The target is an Rx N-terminal domain-containing protein from Poaceae.

Target sequence: MDQGMELRGCVCRIKSSALELLSMEEDLVTDLDDDLCDLVRRDLQLKATFLYIDLSRVIAHNECEERREEITLLANDFFYFMDELGDAVASRSVSVVKVCYGNTARALRKVVAAIAPAAAA

Starting minibinder sequence: SPESILKKQLQKILDQLIEIRAENGDDEELNDIIEELEDLINGDIDEDIALEILMEIYDYLKN

In silico complex, binder last:
Amino acid sequence: MDQGMELRGCVCRIKSSALELLSMEEDLVTDLDDDLCDLVRRDLQLKATFLYIDLSRVIAHNECEERREEITLLANDFFYFMDELGDAVASRSVSVVKVCYGNTARALRKVVAAIAPAAAA
Amino acid sequence: SPESILKKQLQKILDQLIEIRAENGDDEELNDIIEELEDLINGDIDEDIALEILMEIYDYLKN
Repeated sequence: MDQGMELRGCVCRIKSSALELLSMEEDLVTDLDDDLCDLVRRDLQLKATFLYIDLSRVIAHNECEERREEITLLANDFFYFMDELGDAVASRSVSVVKVCYGNTARALRKVVAAIAPAAAA
Repeated sequence: SPESILKKQLQKILDQLIEIRAENGDDEELNDIIEELEDLINGDIDEDIALEILMEIYDYLKN
């Protein structure tokens, strides 16, 4: 019944999660001891899962098939890089984490841009 | 499939919770969360229930 409010909630959570992820660079490129790696790996997985549900809903409620396809492809690219980033954190390789984070951040920015309301004509 | 992708993501979280239980020992809250997540994964996945459980997990791990 009130899908407009639920969709706004999804978009709001997506943007909040994206801001958190985009602010993490300094934390991820510092030496990661075992305890910190576990915390980060768990946090990344939770964020990925929240984002998957919220993005699936945003995509499903978009009336334009071409937009749904575009956002789906961008989201799949983002989730691929999130998985790679999680693996990189688990490996404790700062250089691999740095590269994977860059790819993830770039993909995330494309997703966020794609779900934003169209610019005024 | 979208459901199989979500199930895979939830399974990764479940594996992490089981790892925590193995490291830190049981507690009632963690056992309840694990049981809820197992029930979700093994049934038809309801996204609203999934979000509720994810929020419980977030709160548990944060505190």

All structures and outcomes here are computed, and none has been measured.

## Candidate 1: Gln16

Introduced into the binder, Gln16→Ile gives a better predicted affinity than the starting design. On the binder's first helix, both side chains rest against target Arg42 and Gln45. Since the partners stay the same, the gain may come from isoleucine making a better nonpolar cover for their carbon stems. This candidate becomes the reference, the design on which further swaps are made and judged.

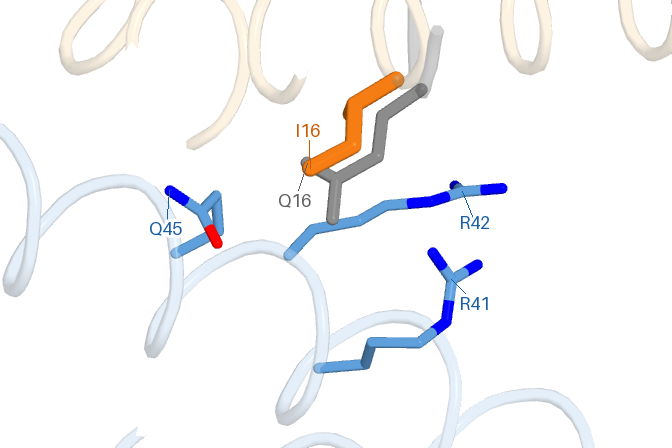
Gln16→Ile beside target Arg41, Arg42 and Gln45, with the old side chain gray, the new one orange and target residues blue. Dashes in these pictures mark polar contacts in a single prediction; the discussion ignores those that don't recur across predictions.

## Candidate 2: Pro2 and Glu47

In the variant with Pro2→Glu and Glu47→Gln, the modelled interaction is preserved. Binder position 2 still hydrogen-bonds to target Tyr52 through its backbone. On the third helix, Gln47 keeps the contact with target Ile53 but gives up the salt bridge to target Arg57, which suggests that this bridge is dispensable. Neither swap is carried forward.

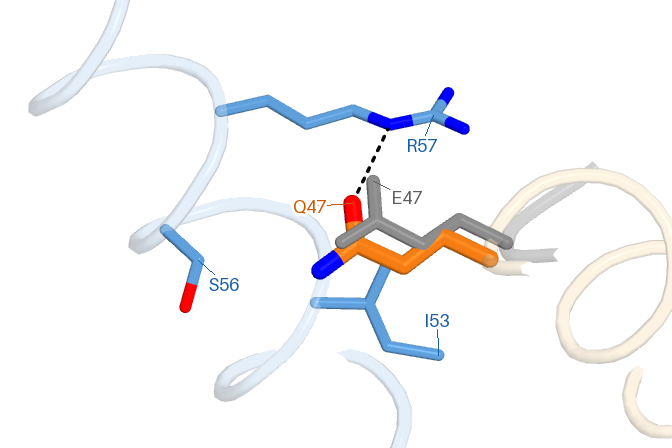
Glu47→Gln with target Ile53, Ser56 and Arg57.

## Candidate 3: Glu19 and Glu23

The way I see it, Glu19→Arg with Glu23→Arg is a large loss for predicted binding. In the reference's first helix, Glu19 pairs with target Arg41 and Arg42, and Glu23 with Arg42. The new Arg19 finds no lasting partner, and binder Tyr58 loses target Leu46. Arg23 does turn an unfavorable approach to target Asp38 into a salt bridge, but that apparently cannot repay reversing two charges beside the target's arginines. The reference stands.

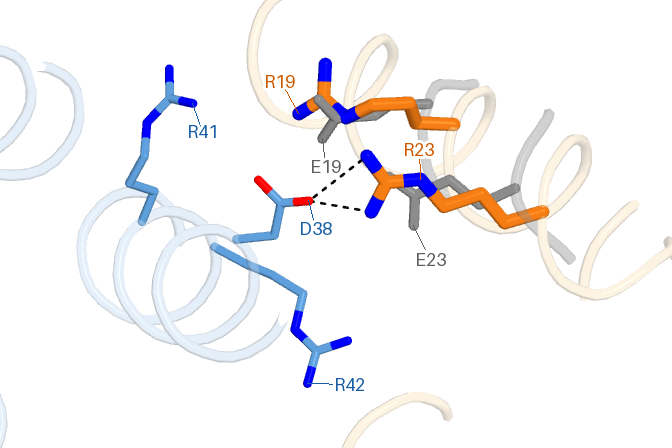
Glu19→Arg and Glu23→Arg with target Asp38, Arg41 and Arg42.

## Candidate 4: Gln9 and Tyr58

After Gln9→Met and Tyr58→Arg, the interface is predicted to be more stable. On the first helix, Met9 trades a hydrogen bond to target Gln45 for wider packing, adding target Ala48 and Tyr52 to the existing contact with Thr49. A flexible, nonpolar side chain plausibly suits that patch. On the third helix, Arg58 retains target Leu46 and also reaches Phe50.

Elsewhere, binder Lys12 loses its salt bridge to target Asp83, and binder Ile13 leaves target Thr49. Neither swap can be credited alone, and both enter the new reference.

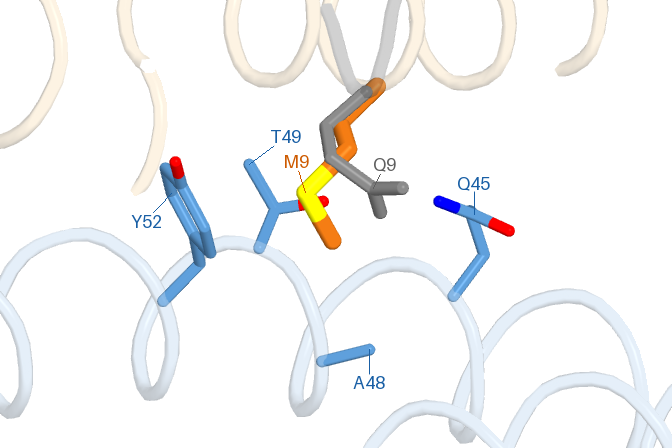
Gln9→Met with target Gln45, Ala48, Thr49 and Tyr52.

## Candidate 5: Pro2 and Glu47

Introduced together, Pro2→Arg and Glu47→Val severely compromise the predicted affinity. The binder shifts on the target: Arg2 loses the backbone bond to target Tyr52 and only grazes Leu36, while Val47 lies against target Asp35 and Leu39 instead of Ile53 and Arg57. The missing salt bridge is an unlikely sole cause, since candidate 2 tolerates its loss. Either swap could drive the shift, and both are dropped.

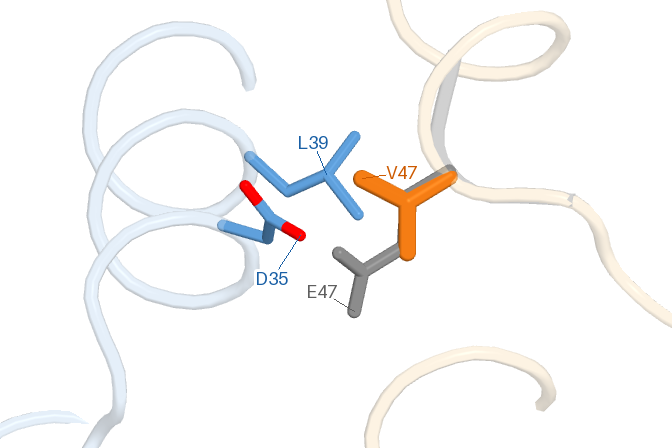
Glu47→Val with target Asp35 and Leu39, the old binder overlaid on the new pose.

## Candidate 6: Glu23 and Asp48

With Glu23→Tyr and Asp48→His, the computed interaction is weakened. Tyr23 forfeits the salt bridge to target Arg42 and gains no stable contact. His48, on the third helix, hydrogen-bonds to target Glu6 and Arg57 and leans on the latter, whereas aspartate pairs with Arg57 while sitting near the like-charged Glu6. The lost charge pairs may outweigh these new bonds. The reference is unchanged.

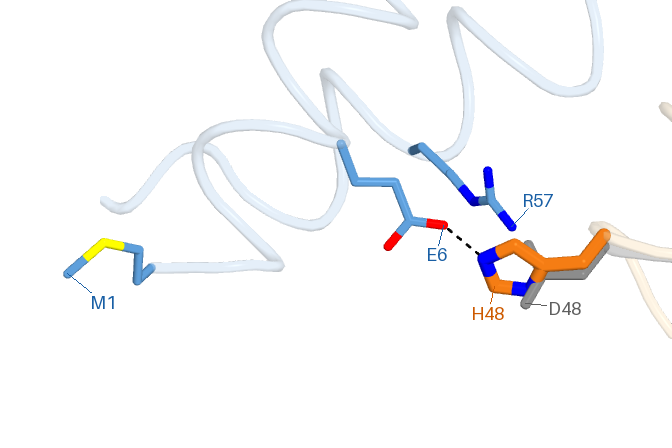
Asp48→His with target Met1, Glu6 and Arg57.

## Candidate 7: Glu19 and Leu54

I read Glu19→Gln with Leu54→Tyr as a heavy loss for expected binding. Neutral Gln19 merely brushes target Arg42, without the bridges to it and Arg41. On the third helix, Leu54 fits against target Leu46, Thr49 and Phe50; tyrosine misses Thr49, and binder Arg58 comes off Leu46. Lost charge and excess bulk could both contribute, and neither swap is kept.

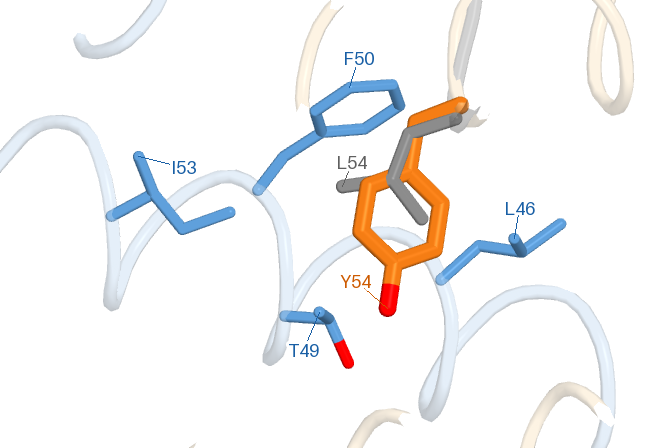
Leu54→Tyr with target Leu46, Thr49, Phe50 and Ile53.

## Candidate 8: Ile57

After Ile57→Val, the modelled interface is plausibly as stable as before. This third-helix position meets target Leu46 with either side chain, so isoleucine's extra carbon seems to add little. The reference retains Ile57.

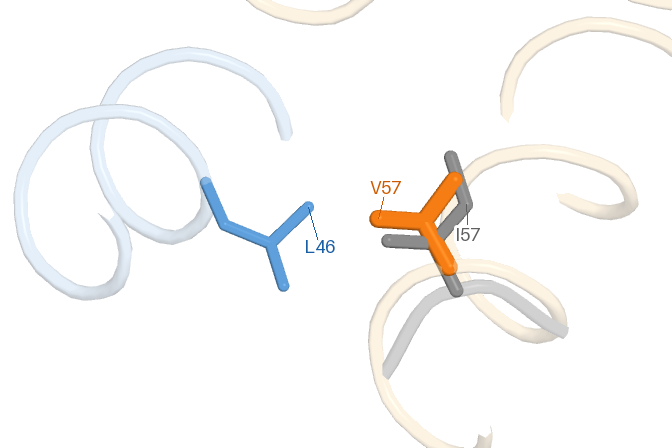
Ile57→Val with target Leu46.

## Candidate 9: Ile13 and Ala50

Placed in the binder, Ile13→Val and Ala50→Tyr give a much poorer predicted affinity. Ile13 reaches from the first helix to target Gln45 and Leu46, while the shorter valine meets Thr49 instead. Binder Leu54 also loses target Leu46. Position 50, on the third helix, hardly reaches target Ile53 as either residue. Thinner packing around Leu46 is a reasonable explanation, though the bulky tyrosine may share responsibility. Both swaps are set aside.

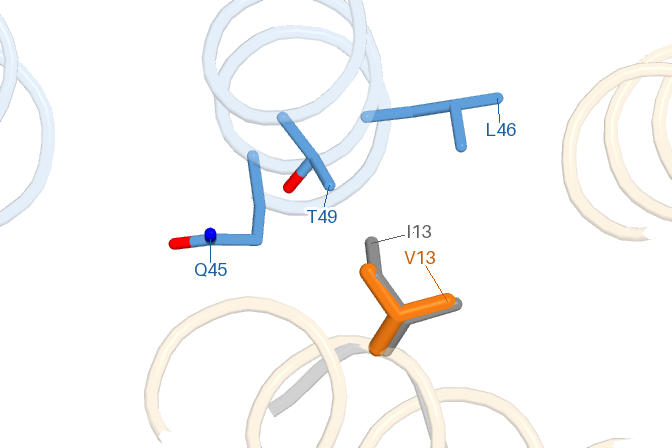
Ile13→Val with target Gln45, Leu46 and Thr49.

## Candidate 10: Lys12 and Leu51

In the variant with Lys12→Tyr and Leu51→Tyr, the predicted interaction is greatly weakened. Binder position 12 stays against target Gln45. Leu51, on the third helix, nestles against target Arg13, Phe50 and Ile53; tyrosine keeps Ile53, adds Cys10 and Arg57 and hydrogen-bonds to Arg13, but leaves Phe50.

Contacts come and go elsewhere too, with binder Glu19 losing its bridge to target Arg41. The larger rings may be forcing a poorer overall fit despite the new contacts. The reference stays.

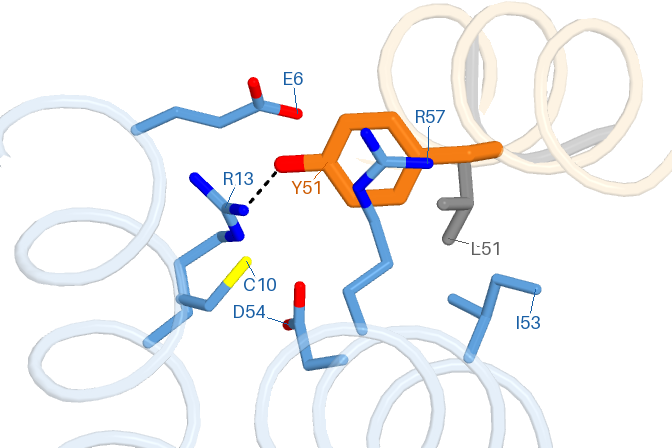
Leu51→Tyr with target Glu6, Cys10, Arg13, Ile53, Asp54 and Arg57, the old binder overlaid on the new pose.

## Candidate 11: Leu10 and Leu51

To my eye, Leu10→Ile with Leu51→Gly is a major loss for modelled binding. Binder position 10 only skims target Thr49 either way. Gly51 has no side chain to replace leucine's packing against target Arg13, Phe50 and Ile53, and binder Glu47 also slips off Ile53. Glycine, which tends to destabilize helices as well, is the likelier cause, though it is not tested alone. Neither swap is adopted.

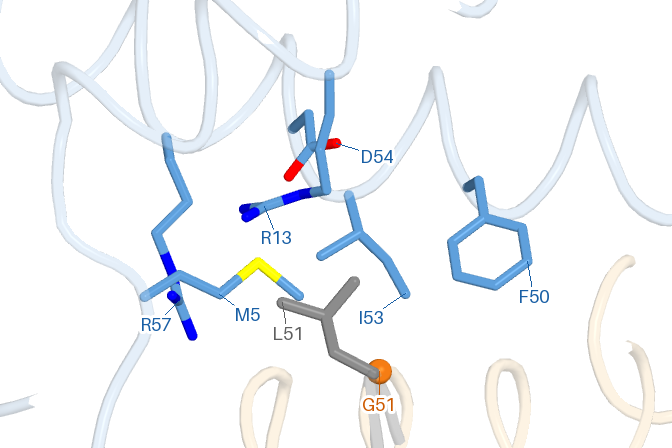
Leu51→Gly with target residues including Arg13, Phe50 and Ile53.

## Candidate 12: Glu19 and Leu54

After Glu19→Phe and Leu54→Ile, the interface is expected to be far less stable. Phe19 makes no persistent contact in place of the bridges to target Arg41 and Arg42, and binder Glu23 loses its own bridge to Arg42. Ile54 holds target Thr49 and Phe50 but not Leu46, perhaps because it branches nearer the backbone. The costs of charge and shape cannot be separated here, and the reference holds.

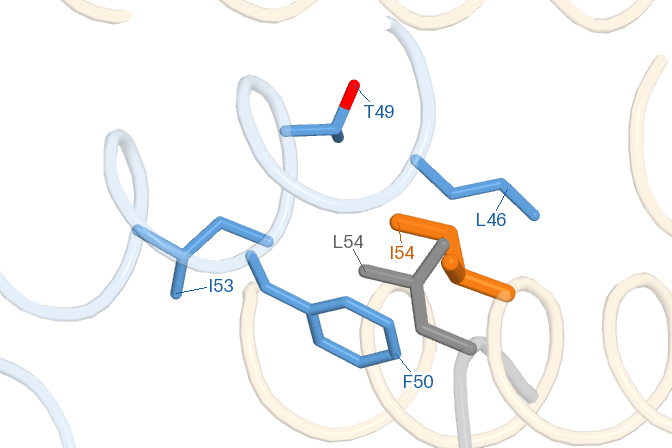
Leu54→Ile with target Leu46, Thr49, Phe50 and Ile53.

## Candidate 13: Leu6

Introduced alone, Leu6→Val conserves the predicted affinity. Valine still reaches target Tyr52 and Ile53 from the first helix, so a smaller nonpolar group appears sufficient. The backbone hydrogen bond from binder Pro2 to target Tyr52 disappears at no evident cost. The reference keeps Leu6.

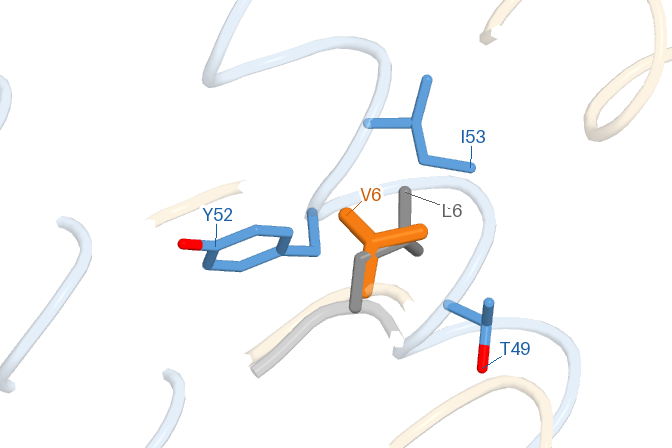
Leu6→Val with target Thr49, Tyr52 and Ile53.

## Candidate 14: Lys12 and Glu47

With Lys12→Leu and Glu47→Trp, the computed interaction is about the same. Leu12 lies against target Gln45 as lysine does. Trp47 exchanges the bridge to target Arg57 for broader packing over Tyr52, Ile53 and Ser56. Meanwhile binder Leu51 loses target Ile53, and binder Leu54 loses target Leu46, so gains and losses may cancel. Neither swap is retained.

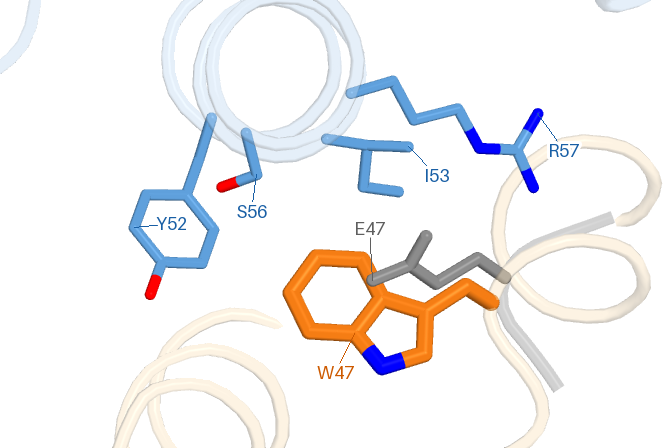
Glu47→Trp with target Tyr52, Ile53, Ser56 and Arg57.

## Candidate 15: Glu47

As I see it, Glu47→Lys is a loss for predicted binding. Lysine preserves the contact with target Ile53 but cannot pair with Arg57. Because the candidates with uncharged glutamine or tryptophan here hold level without that bridge, the likelier problem is a positive charge near the target's arginine. Glu47 remains in the reference.

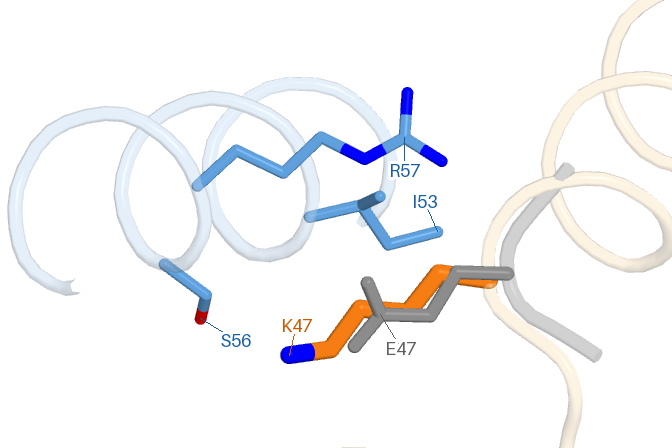
Glu47→Lys with target Ile53, Ser56 and Arg57.

## Candidate 16: Glu47 and Asp48

After Glu47→Arg and Asp48→Lys, the modelled interface is plausibly less stable. Both bridges to target Arg57 vanish and the binder docks differently, with Arg47 pairing with target Asp33 and touching Leu39, while Lys48 has no settled partner. Repulsion from Arg57 may encourage the move. Both swaps are discarded.

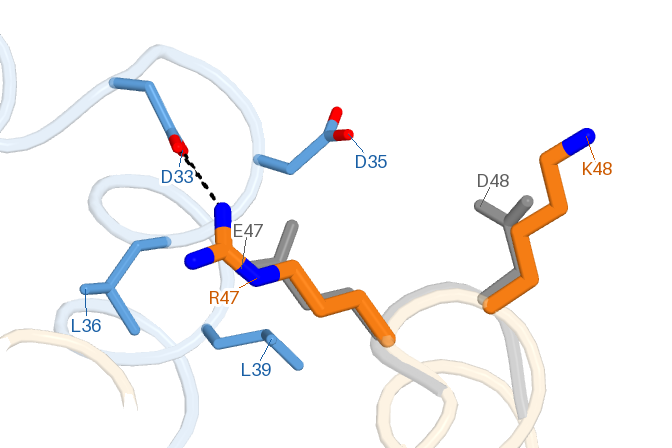
Glu47→Arg and Asp48→Lys with target Asp33, Asp35, Leu36 and Leu39, the old binder overlaid on the new pose.

## What the target wants

The best design is candidate 4, carrying Gln9→Met, Gln16→Ile and Tyr58→Arg. Its predicted binding is far better than the starting design's, and its interface is modelled with confidence.

Final sequence: SPESILKKMLQKILDILIEIRAENGDDEELNDIIEELEDLINGDIDEDIALEILMEIRDYLKN

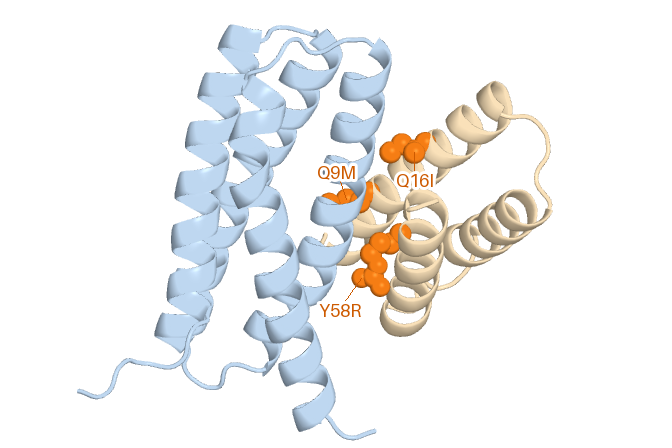
The final complex, with the target pale blue, the binder pale orange and side chains that differ from the start as orange spheres.

The predictions favor two binder helices laying nonpolar side chains over target Leu46, Thr49, Phe50, Tyr52 and Ile53. Binder Ile13, Leu51 and Leu54 appear central and sensitive to shape, although each is changed only alongside another residue. Isoleucine at binder position 16 is the one isolated gain, while Met9 and Arg58 are favored as a pair. Positions 6 and 57 each accept valine.

Around this core, the predictions favor acids at binder positions 19 and 23, facing target Arg41 and Arg42, and probably at 48, facing target Arg57. Binder position 47 appears to tolerate glutamine or tryptophan in place of glutamate. The models argue against positive charge beside these target arginines, and against shrinking the central aliphatic residues or replacing them with tyrosine. A new salt bridge or hydrogen bond is no assurance of better predicted binding when existing contacts are lost to make it.